Arginines beside aromatics: a minibinder for an SCP domain-containing protein

The chemical problem here is a surface that asks for two things at once. The target, an SCP domain-containing protein from Actinomycetes, offers positive charge at Arg6, Arg8, Arg9, Arg97 and Arg182. Close by are the greasy or aromatic side chains of Ile7, Phe99, Phe131, Trp132, Tyr134, Tyr140 and Trp149. A binder has to satisfy the charge without spoiling the apolar contacts. It must also line up with target strands whose backbones are open to pairing.

The binder is a 64-residue minibinder with three strands followed by two helices. In the starting design, strand 1 pairs with the target strand around Trp132 and Tyr134, strand 3 pairs with the one around Arg8 and Ile10, and both helices add side chains. Structures and outcomes alike are computed, not measured: each mutation is judged by how a structure prediction model scores the interface with and without it.

Target sequence: MSVATRIRRIAQLTLGGILAAGLMAGLATPASAAPRDCAYMGYGSYVDGLALDHRDGEVVLANAINAYRAQHGLRPLTYSRTLARPAMWASLDSFNRGFSPSNHIDTRGMNVAQRVQFCSGYTGYLGEINFWGYGSSPSYSSPEAALNWWKNSPGHNARLLDPNATTFAVGQAYNGYPTIDRAHYTVVFGDH
Starting binder sequence: MDELLKGVEIFQDGETIYWKLEDGSILELSEKDMLEYAKEHGLDPFEAILQMTKEYLEEERAKQ

A model of the two together, with the target as the first chain:
């Protein structure tokens, strides 16, 4: 099948912020030990084109989310170390895979609830949003682009402004030496 | 190769991958079709996206 039968040119992105199907039902799975794929290696860079951890982009996005919530009269979310590992794993997994899956199922077959439980044993309220972008600066690879897109997507926006959420974490994975040209973002929300 | 991709920006929303080309035109591709192409060609998904972009742009230039 040729590329021309799979790609469609459109005049504009007018279909009203196509809703992301990013809502995940919490599915109980057996808890297990923290495997190596939950071993978040901390903030740092990988050389040779592997995903880089970009602490500043995660901080920028976390602060911007709470600023957005404040604009809507909502309490700020507390950053959660419990959610940080599964958020970072989701971003690293998606980056290494080459796209962020619309069904939120990672390369291990886990959804957000399964990742959080698997990595930390936490089973409370969970929600997840993701975004990835490519482009040379300034581009859709920025944390500002991710937040702006989520604000204009009703399903993602509902996650950002959920009054029942109390905790969150952000994971950013990107390539970039010397330039960032692709980045993946995951935000996991909780009620602990 | 990089010259053909100059000014291209890519992002995904839900099941749809979008391109913004340097001339301002917008392209779309389903996640499903991207994954089928990647499998058919033995490519990683992002490599598939880049290769599909290149092929599309080459086909469009050939029409000129």
């Amino acid at each position: 099948m040729s590329v021309a039968t799979r790609i469609r040119r459109i005049a504009q992105l007018t279909l009203g912020g196509i809703l992301a199907a990013g809502l995940m039902a919490g599915l109980a799975t057996p808890a297990s030990a923290a495997p190596r794929d939950c071993a978040y290696m901390g903030y740092g860079s990988y050389v040779d084109g592997l995903a880089l951890d970009h602490r500043d982009g995660e901080v920028v996005l976390a602060n911007a989310i709470n600023a957005y919530r404040a604009q809507h009269g909502l309490r700020p979310l507390t950053y959660s170390r419990t959610l940080a590992r599964p958020a970072m794993w989701a971003s690293l997994d998606s980056f290494n895979r080459g796209f962020s899956p619309s069904n939120h199922i990672d390369t291990r077959g886990m959804n957000v609830a399964q990742r959080v439980q698997f990595c930390s044993g936490y089973t409370g309220y969970l929600g997840e949003i993701n975004f990835w972008g490519y482009g040379s600066s300034p581009s859709y690879s920025s944390p500002e682009a991710a937040l702006n897109w989520w604000k204009n997507s009703p399903g993602h926006n509902a996650r950002l402004l959920d009054p029942n959420a109390t905790t969150f974490a952000v994971g950013q994975a990107y390539n970039g030496y010397p330039t960032i040209d692709r980045a993946h973002y995951t935000v996991v929300f909780g009620d602990h | 190769m990089d010259e053909l991709l100059k000014g291209v920006e890519i992002f995904q929303d839900g099941e749809t991958i979008y391109w913004k080309l340097e001339d301002g035109s917008i392209l779309e591709l389903s996640e499903k079709d991207m994954l089928e192409y990647a499998k058919e060609h033995g490519l990683d998904p992002f490599e598939a996206i880049l290769q599909m972009t290149k092929e599309y742009l080459e086909e469009e230039r050939a029409k000129q």

The starting design is the first reference. A mutant that beats the reference replaces it; otherwise the reference stays.

1. Q: Glu31→Leu replaces an acidic side chain with an apolar one in the binder's helix 1. What happens to predicted binding?
A: The mutation is favored by the calculation, and the mutant becomes the reference. Glu31 lies against the target's Phe99 and hydrogen-bonds to both the side chain and the backbone of Ser102. Leu31 keeps Phe99 and gives up both hydrogen bonds, though the binder's Glu15 now makes one to Ser102. A likely reason is that an apolar side chain suits an aromatic neighbor better than a charged one does.

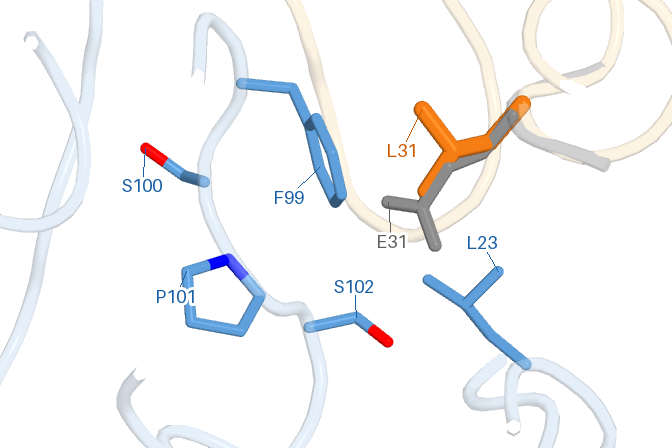
Glu31→Leu, with the old side chain in gray, the new one in orange and target residues, including Phe99 and Ser102, in blue. Throughout, dashed lines are the polar contacts of just the one model drawn; only those that persist from model to model count as bonds in the text.

2. Q: Phe46→Val trims a large aromatic side chain in helix 2 to a small apolar one. Does the smaller group suffice?
A: Computed binding goes down by a large margin, so the reference stays. Phe46 contacts the target's Trp132, Tyr134 and Arg182. Val46 holds on to Arg182 and meets Gly98, but loses both aromatic partners. Valine is probably too small, and lacks the ring, to fill the same space. A hydrogen bond from the binder's Asp13 to Trp149 also disappears.

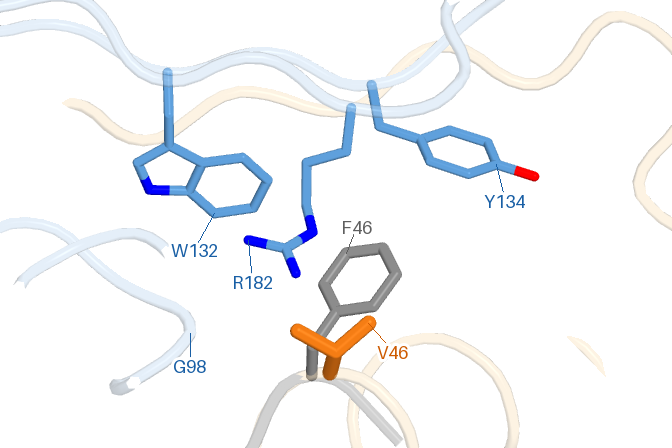
Phe46→Val, shown with target residues Gly98, Trp132, Tyr134 and Arg182.

3. Q: Leu27→Glu puts a negative charge in strand 3, where the target is rich in arginine. Does the charge pay?
A: The calculation sees practically no difference, and the reference is kept. Leu27 rests on the target's Ile7 and Arg9. Glu27 gives up Ile7 but forms a salt bridge with Arg9 and hydrogen-bonds to its backbone. Meanwhile, hydrogen bonds from the binder's Ser25 and Tyr56 to Arg9, and from Asp13 to Trp149, are lost. Gains and losses may simply cancel.

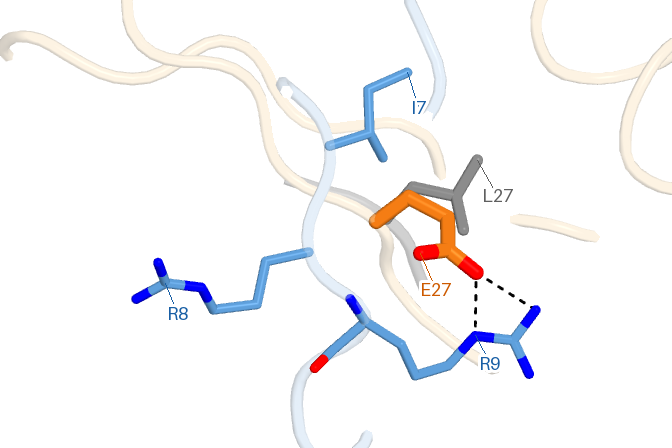
Leu27→Glu, shown with target residues Ile7, Arg8 and Arg9.

4. Q: Val8→Phe enlarges an apolar side chain in the loop just before strand 1. Is there room to gain?
A: The modelled interaction gets much weaker, and the reference is unchanged. Yet Val8 has only marginal contact with the target's Tyr134 and Gly135, and Phe8 has much the same, with Ser136 also nearby. These contacts do not explain so large a drop.

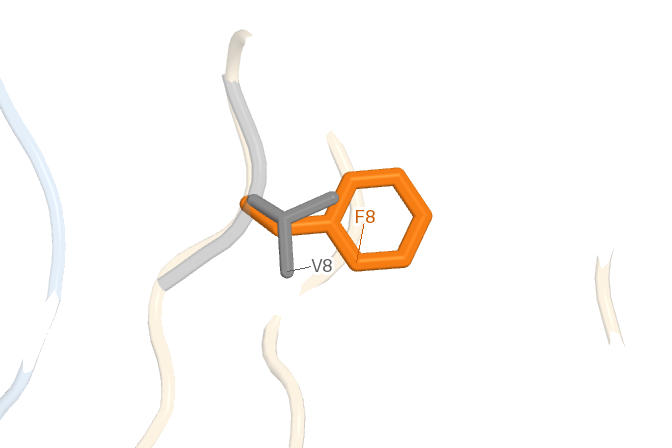
Val8→Phe, a site with no target residue close enough to be drawn.

5. Q: Leu29→Met in strand 3 and Pro45→His at helix 2 are made together. How does the pair fare?
A: Computed binding goes up, and the double mutant is the new reference. Met29 keeps Leu29's contacts with the target's Arg6 and Ile7. Pro45 touches Phe99; His45 does too, and its side chain adds a hydrogen bond to the backbone of Arg97. Elsewhere, the binder's Trp19 now reaches Ile7. The added polar contact may help, but the two mutations are not separated, so neither can claim the gain.

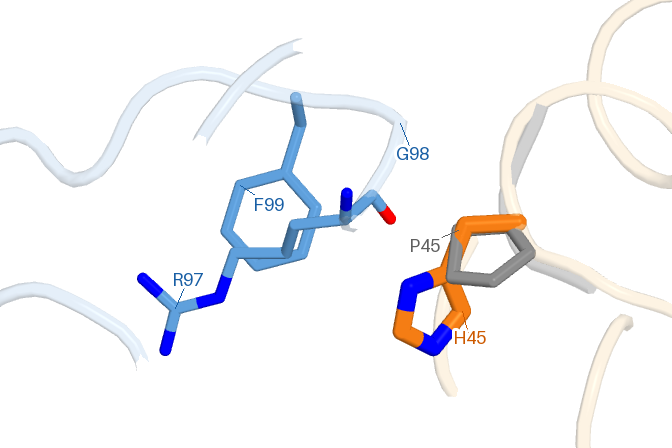
Pro45→His, shown with target residues Arg97, Gly98 and Phe99.

6. Q: Val8→Ile in the loop is combined with Leu31→Glu, which restores the original acid in helix 1. Is the pair tolerated?
A: It is disfavored by the calculation, and the reference stands. Ile8 remains at the margin near the target's Tyr134 and Gly135, as Val8 is. Glu31 still touches Phe99 and regains its hydrogen bonds to Ser102, while Glu15 loses its own to that residue. Placing a charge against Phe99 may be the cost, though this mutant alone cannot assign it.

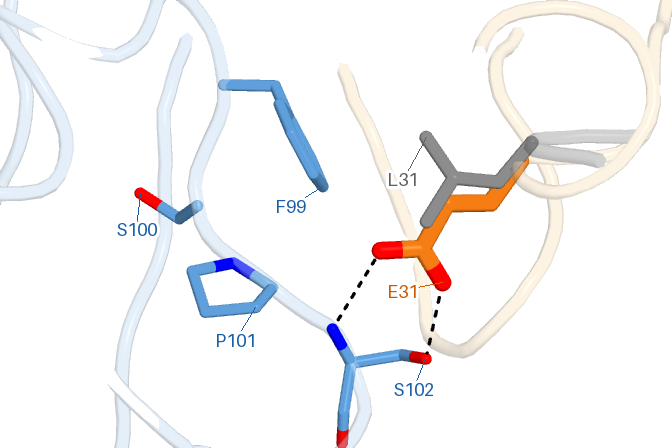
Leu31→Glu in the double mutant with Val8→Ile, shown with target residues Phe99, Ser100, Pro101 and Ser102.

7. Q: Glu36→Arg in helix 1 and Phe46→Arg in helix 2 both introduce positive charge. Can this surface accept it?
A: Predicted binding falls sharply, and the reference is retained. Glu36 sits at the edge of the interface near the target's Arg6, so Arg36 brings like charges together. Arg46 still lies against Arg182 but loses Phe46's contacts with Trp132 and Tyr134. Added positive charge probably suits neither spot, although the two effects are not separated.

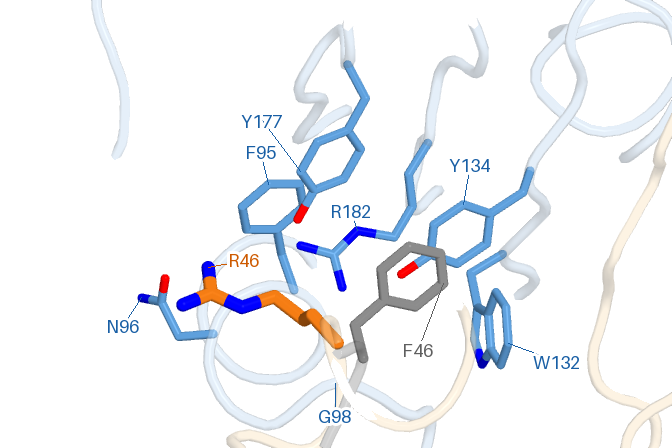
Phe46→Arg, shown with target residues including Trp132, Tyr134 and Arg182.

8. Q: Tyr37→Phe removes a single hydroxyl from helix 1. Does the hydroxyl matter?
A: Hardly at all: the calculation rates the mutant about level with the reference, which is not replaced. Tyr37 and Phe37 both lie against the target's Val3 and Arg6. The aromatic ring, common to both, probably does most of the work.

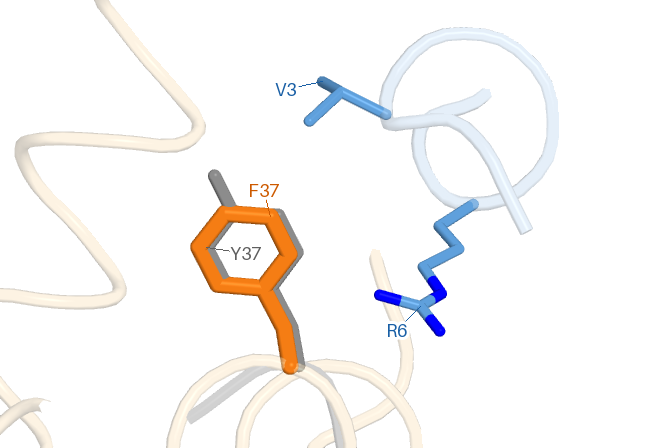
Tyr37→Phe, shown with target residues Val3 and Arg6.

9. Q: Leu31→Glu is now made alone. What does the acid do by itself in the current reference?
A: The modelled interaction gets weaker, so leucine stays. Glu31 keeps Phe99 and hydrogen-bonds to the side chain and backbone of Ser102, while Glu15 loses its hydrogen bond there and the binder's Gln12 loses contact with Ser100. With no second mutation to blame, the result suggests that charge beside Phe99 costs more than the polar contacts return.

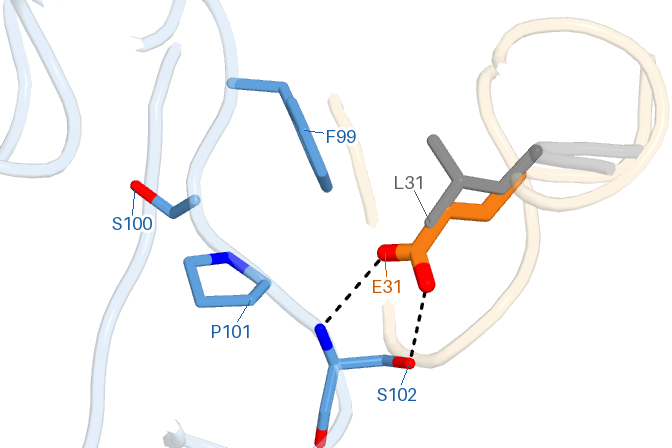
Leu31→Glu as a single mutation, shown with target residues Phe99, Ser100, Pro101 and Ser102.

10. Q: Glu15→Phe, in a loop, comes with Glu36→Asp in helix 1. Can an aromatic ring stand in for the acid at position 15?
A: Computed binding goes down, and the reference holds. Glu15 hydrogen-bonds to the target's Ser102, whereas Phe15 only lies against it, and the backbone of Gly14 supplies a new hydrogen bond. Asp36 stays on the fringe near Arg6, as Glu36 does. An apolar ring is probably a poor match for a serine, but the pair is not separated.

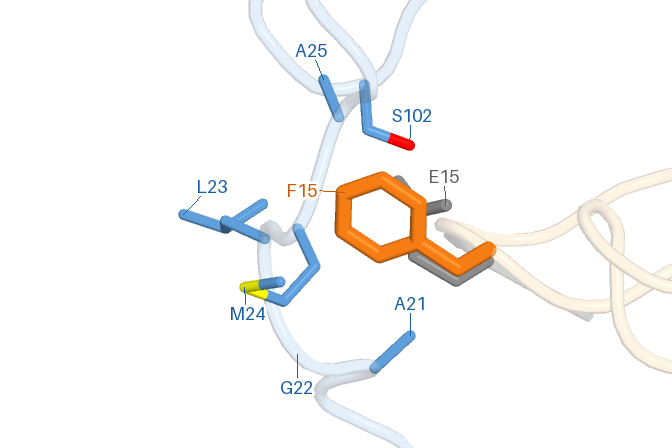
Glu15→Phe, shown with target residues Ala21 to Ala25 and Ser102.

11. Q: Glu28→Tyr in strand 3 and Glu55→Phe in helix 2 exchange two acids for aromatics. What is the effect?
A: No real change is predicted, and the reference remains. Tyr28 preserves the backbone pairing with the target's Arg8 and the contacts with Arg8 and Ile10. Phe55, like Glu55, touches Val3. Because these contacts survive, a near-even result is unsurprising.

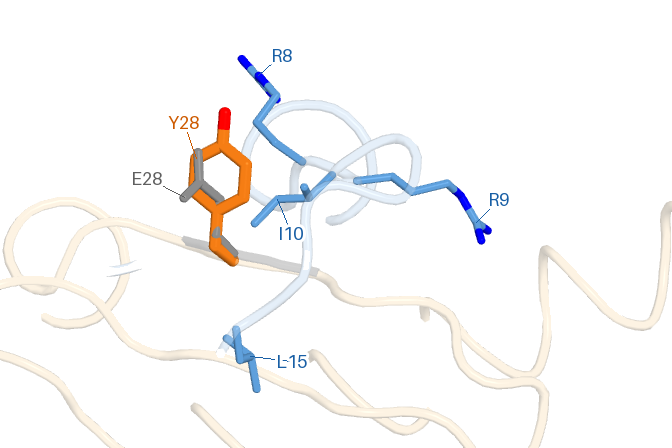
Glu28→Tyr, shown with target residues Arg8, Arg9, Ile10 and Leu15.

12. Q: Ile10→Trp puts a much larger side chain in strand 1, and Leu31→Ile changes the shape of the one in helix 1. Does the interface adapt?
A: The pair is strongly disfavored by the calculation, leaving the reference in place. Ile10 contacts the target's Trp132 and Tyr134 and pairs with Tyr134 through the backbone; Leu31 covers Phe99. In the mutant, the model gives no reliable placement for either new side chain, so there are no new contacts to interpret. Tryptophan's bulk is a plausible cause, but not an isolated one.

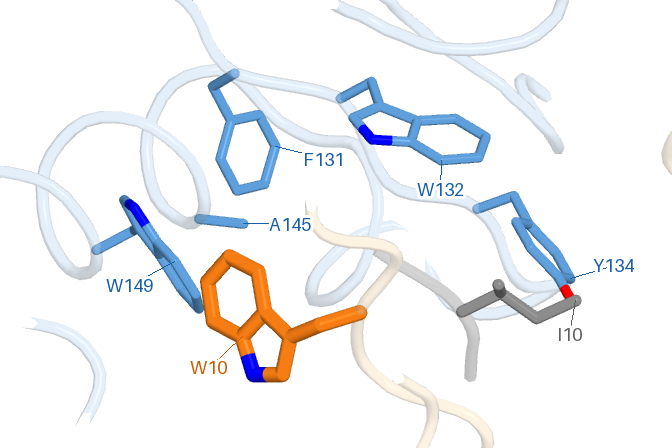
Ile10→Trp, shown with target residues including Phe131, Trp132, Tyr134 and Trp149.

13. Q: Leu31→Ala and Glu36→Asn shorten one helix 1 side chain and neutralize another. Is less enough?
A: No, the modelled interaction becomes far weaker, and the reference is kept. Leu31 covers the target's Phe99, but Ala31 makes no lasting contact with the target. Asn36 stays peripheral near Arg6, without glutamate's charge. Alanine is probably too small to reach Phe99, though the loss of charge may contribute.

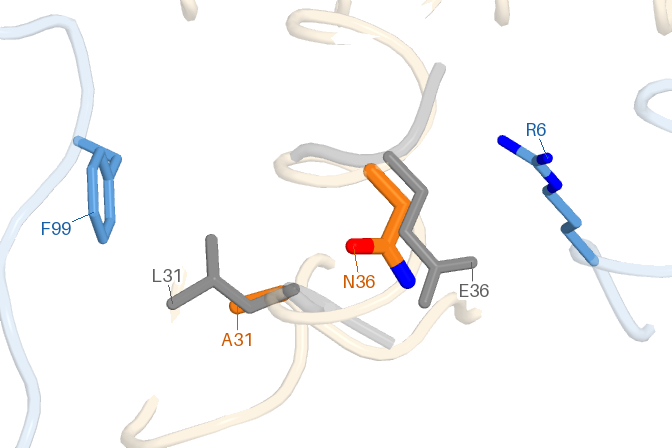
Leu31→Ala and Glu36→Asn, shown with target residues Arg6 and Phe99.

14. Q: Leu5→Ile in the N-terminal loop and Leu27→Met in strand 3 each trade one apolar side chain for another. Are such mild swaps harmless?
A: Together they are not: computed binding drops steeply, and the reference survives. Leu5 is only marginally near the target's Tyr134, while Leu27 contacts Ile7 and Arg9. Neither replacement is placed with confidence, so the contacts offer no explanation.

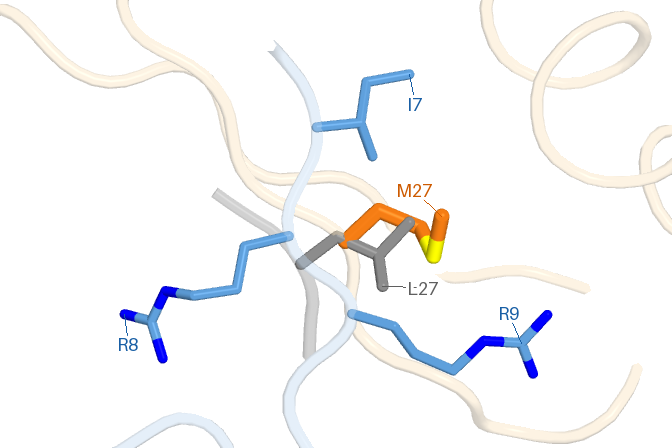
Leu27→Met, shown with target residues Ile7, Arg8 and Arg9.

15. Q: Val8→Leu in the loop joins Phe11→Arg in strand 1. Can arginine work among the target's aromatics?
A: The calculation marks the pair down heavily, and the reference is not displaced. Phe11 touches the target's Phe131, Tyr140 and Trp149; Arg11 loses Tyr140. The binder's Glu9 also loses its hydrogen bond to the backbone of Tyr140, and Asp13 loses its own to Trp149. Leu8 remains peripheral. A charged side chain probably suits this aromatic cluster less well than a ring, but Val8→Leu may share the blame.

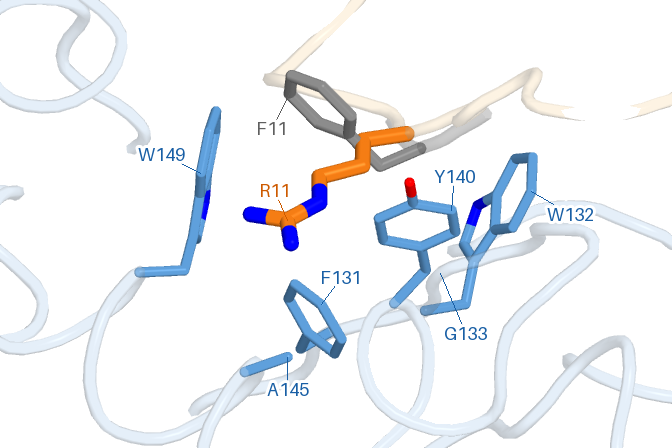
Phe11→Arg, shown with target residues including Phe131, Tyr140 and Trp149.

16. Q: Glu28→Asp in strand 3 is paired with Asp33→Pro at helix 1. Where does this leave predicted binding?
A: About where it was, so the reference does not change. Asp28 keeps the backbone pairing with the target's Arg8 and adds a salt bridge to it. Pro33 still touches Arg6 and gains a backbone hydrogen bond to it, while Tyr37 loses its contact with that arginine. The gains and the loss may offset one another.

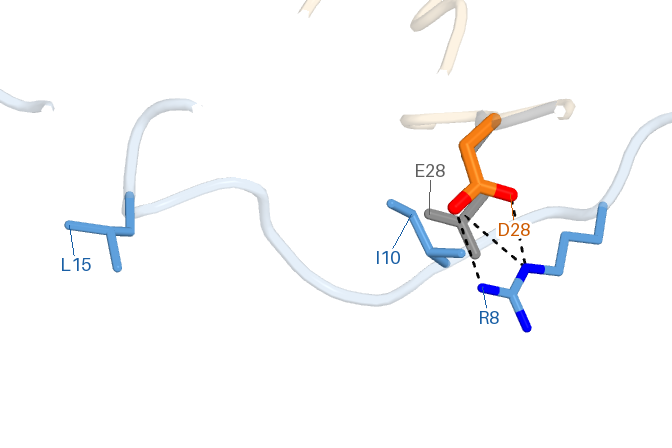
Glu28→Asp, shown with target residues Arg8, Ile10 and Leu15.

The best design overall is therefore the reference set by the Leu29→Met and Pro45→His mutant, which also carries Glu31→Leu. It is predicted to be far better than the starting design; whether it really binds is unknown.

Final binder sequence: MDELLKGVEIFQDGETIYWKLEDGSILEMSLKDMLEYAKEHGLDHFEAILQMTKEYLEEERAKQ

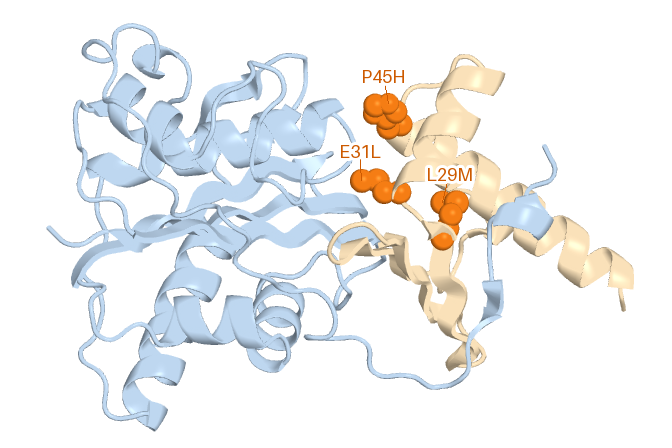
The whole final complex, with the target in pale blue, the binder in pale orange and the side chains that differ from the start as orange spheres.

What does this target want from a binder? At position 46, the predictions favor a large aromatic side chain against Trp132 and Tyr134: valine alone fails badly, and arginine does so in a pair. At position 31, they favor leucine over glutamate beside Phe99. Alanine and isoleucine also do poorly there, but only alongside other mutations. Ile10 and Phe11 appear well suited to strand 1, with the same caution about paired mutations.

Around the arginines, the lesson is subtler. Acids at positions 40 and 60 form salt bridges with Arg6 and Arg9 but are never tested, and a new acid at position 27 brings no net gain. Position 28 tolerates several side chains while its backbone pairing persists, and position 37 accepts either tyrosine or phenylalanine. Methionine at 29 and histidine at 45 are favored as a pair. The predictions advise against phenylalanine at position 8 and, less certainly, against added positive charge at 11, 36 or 46.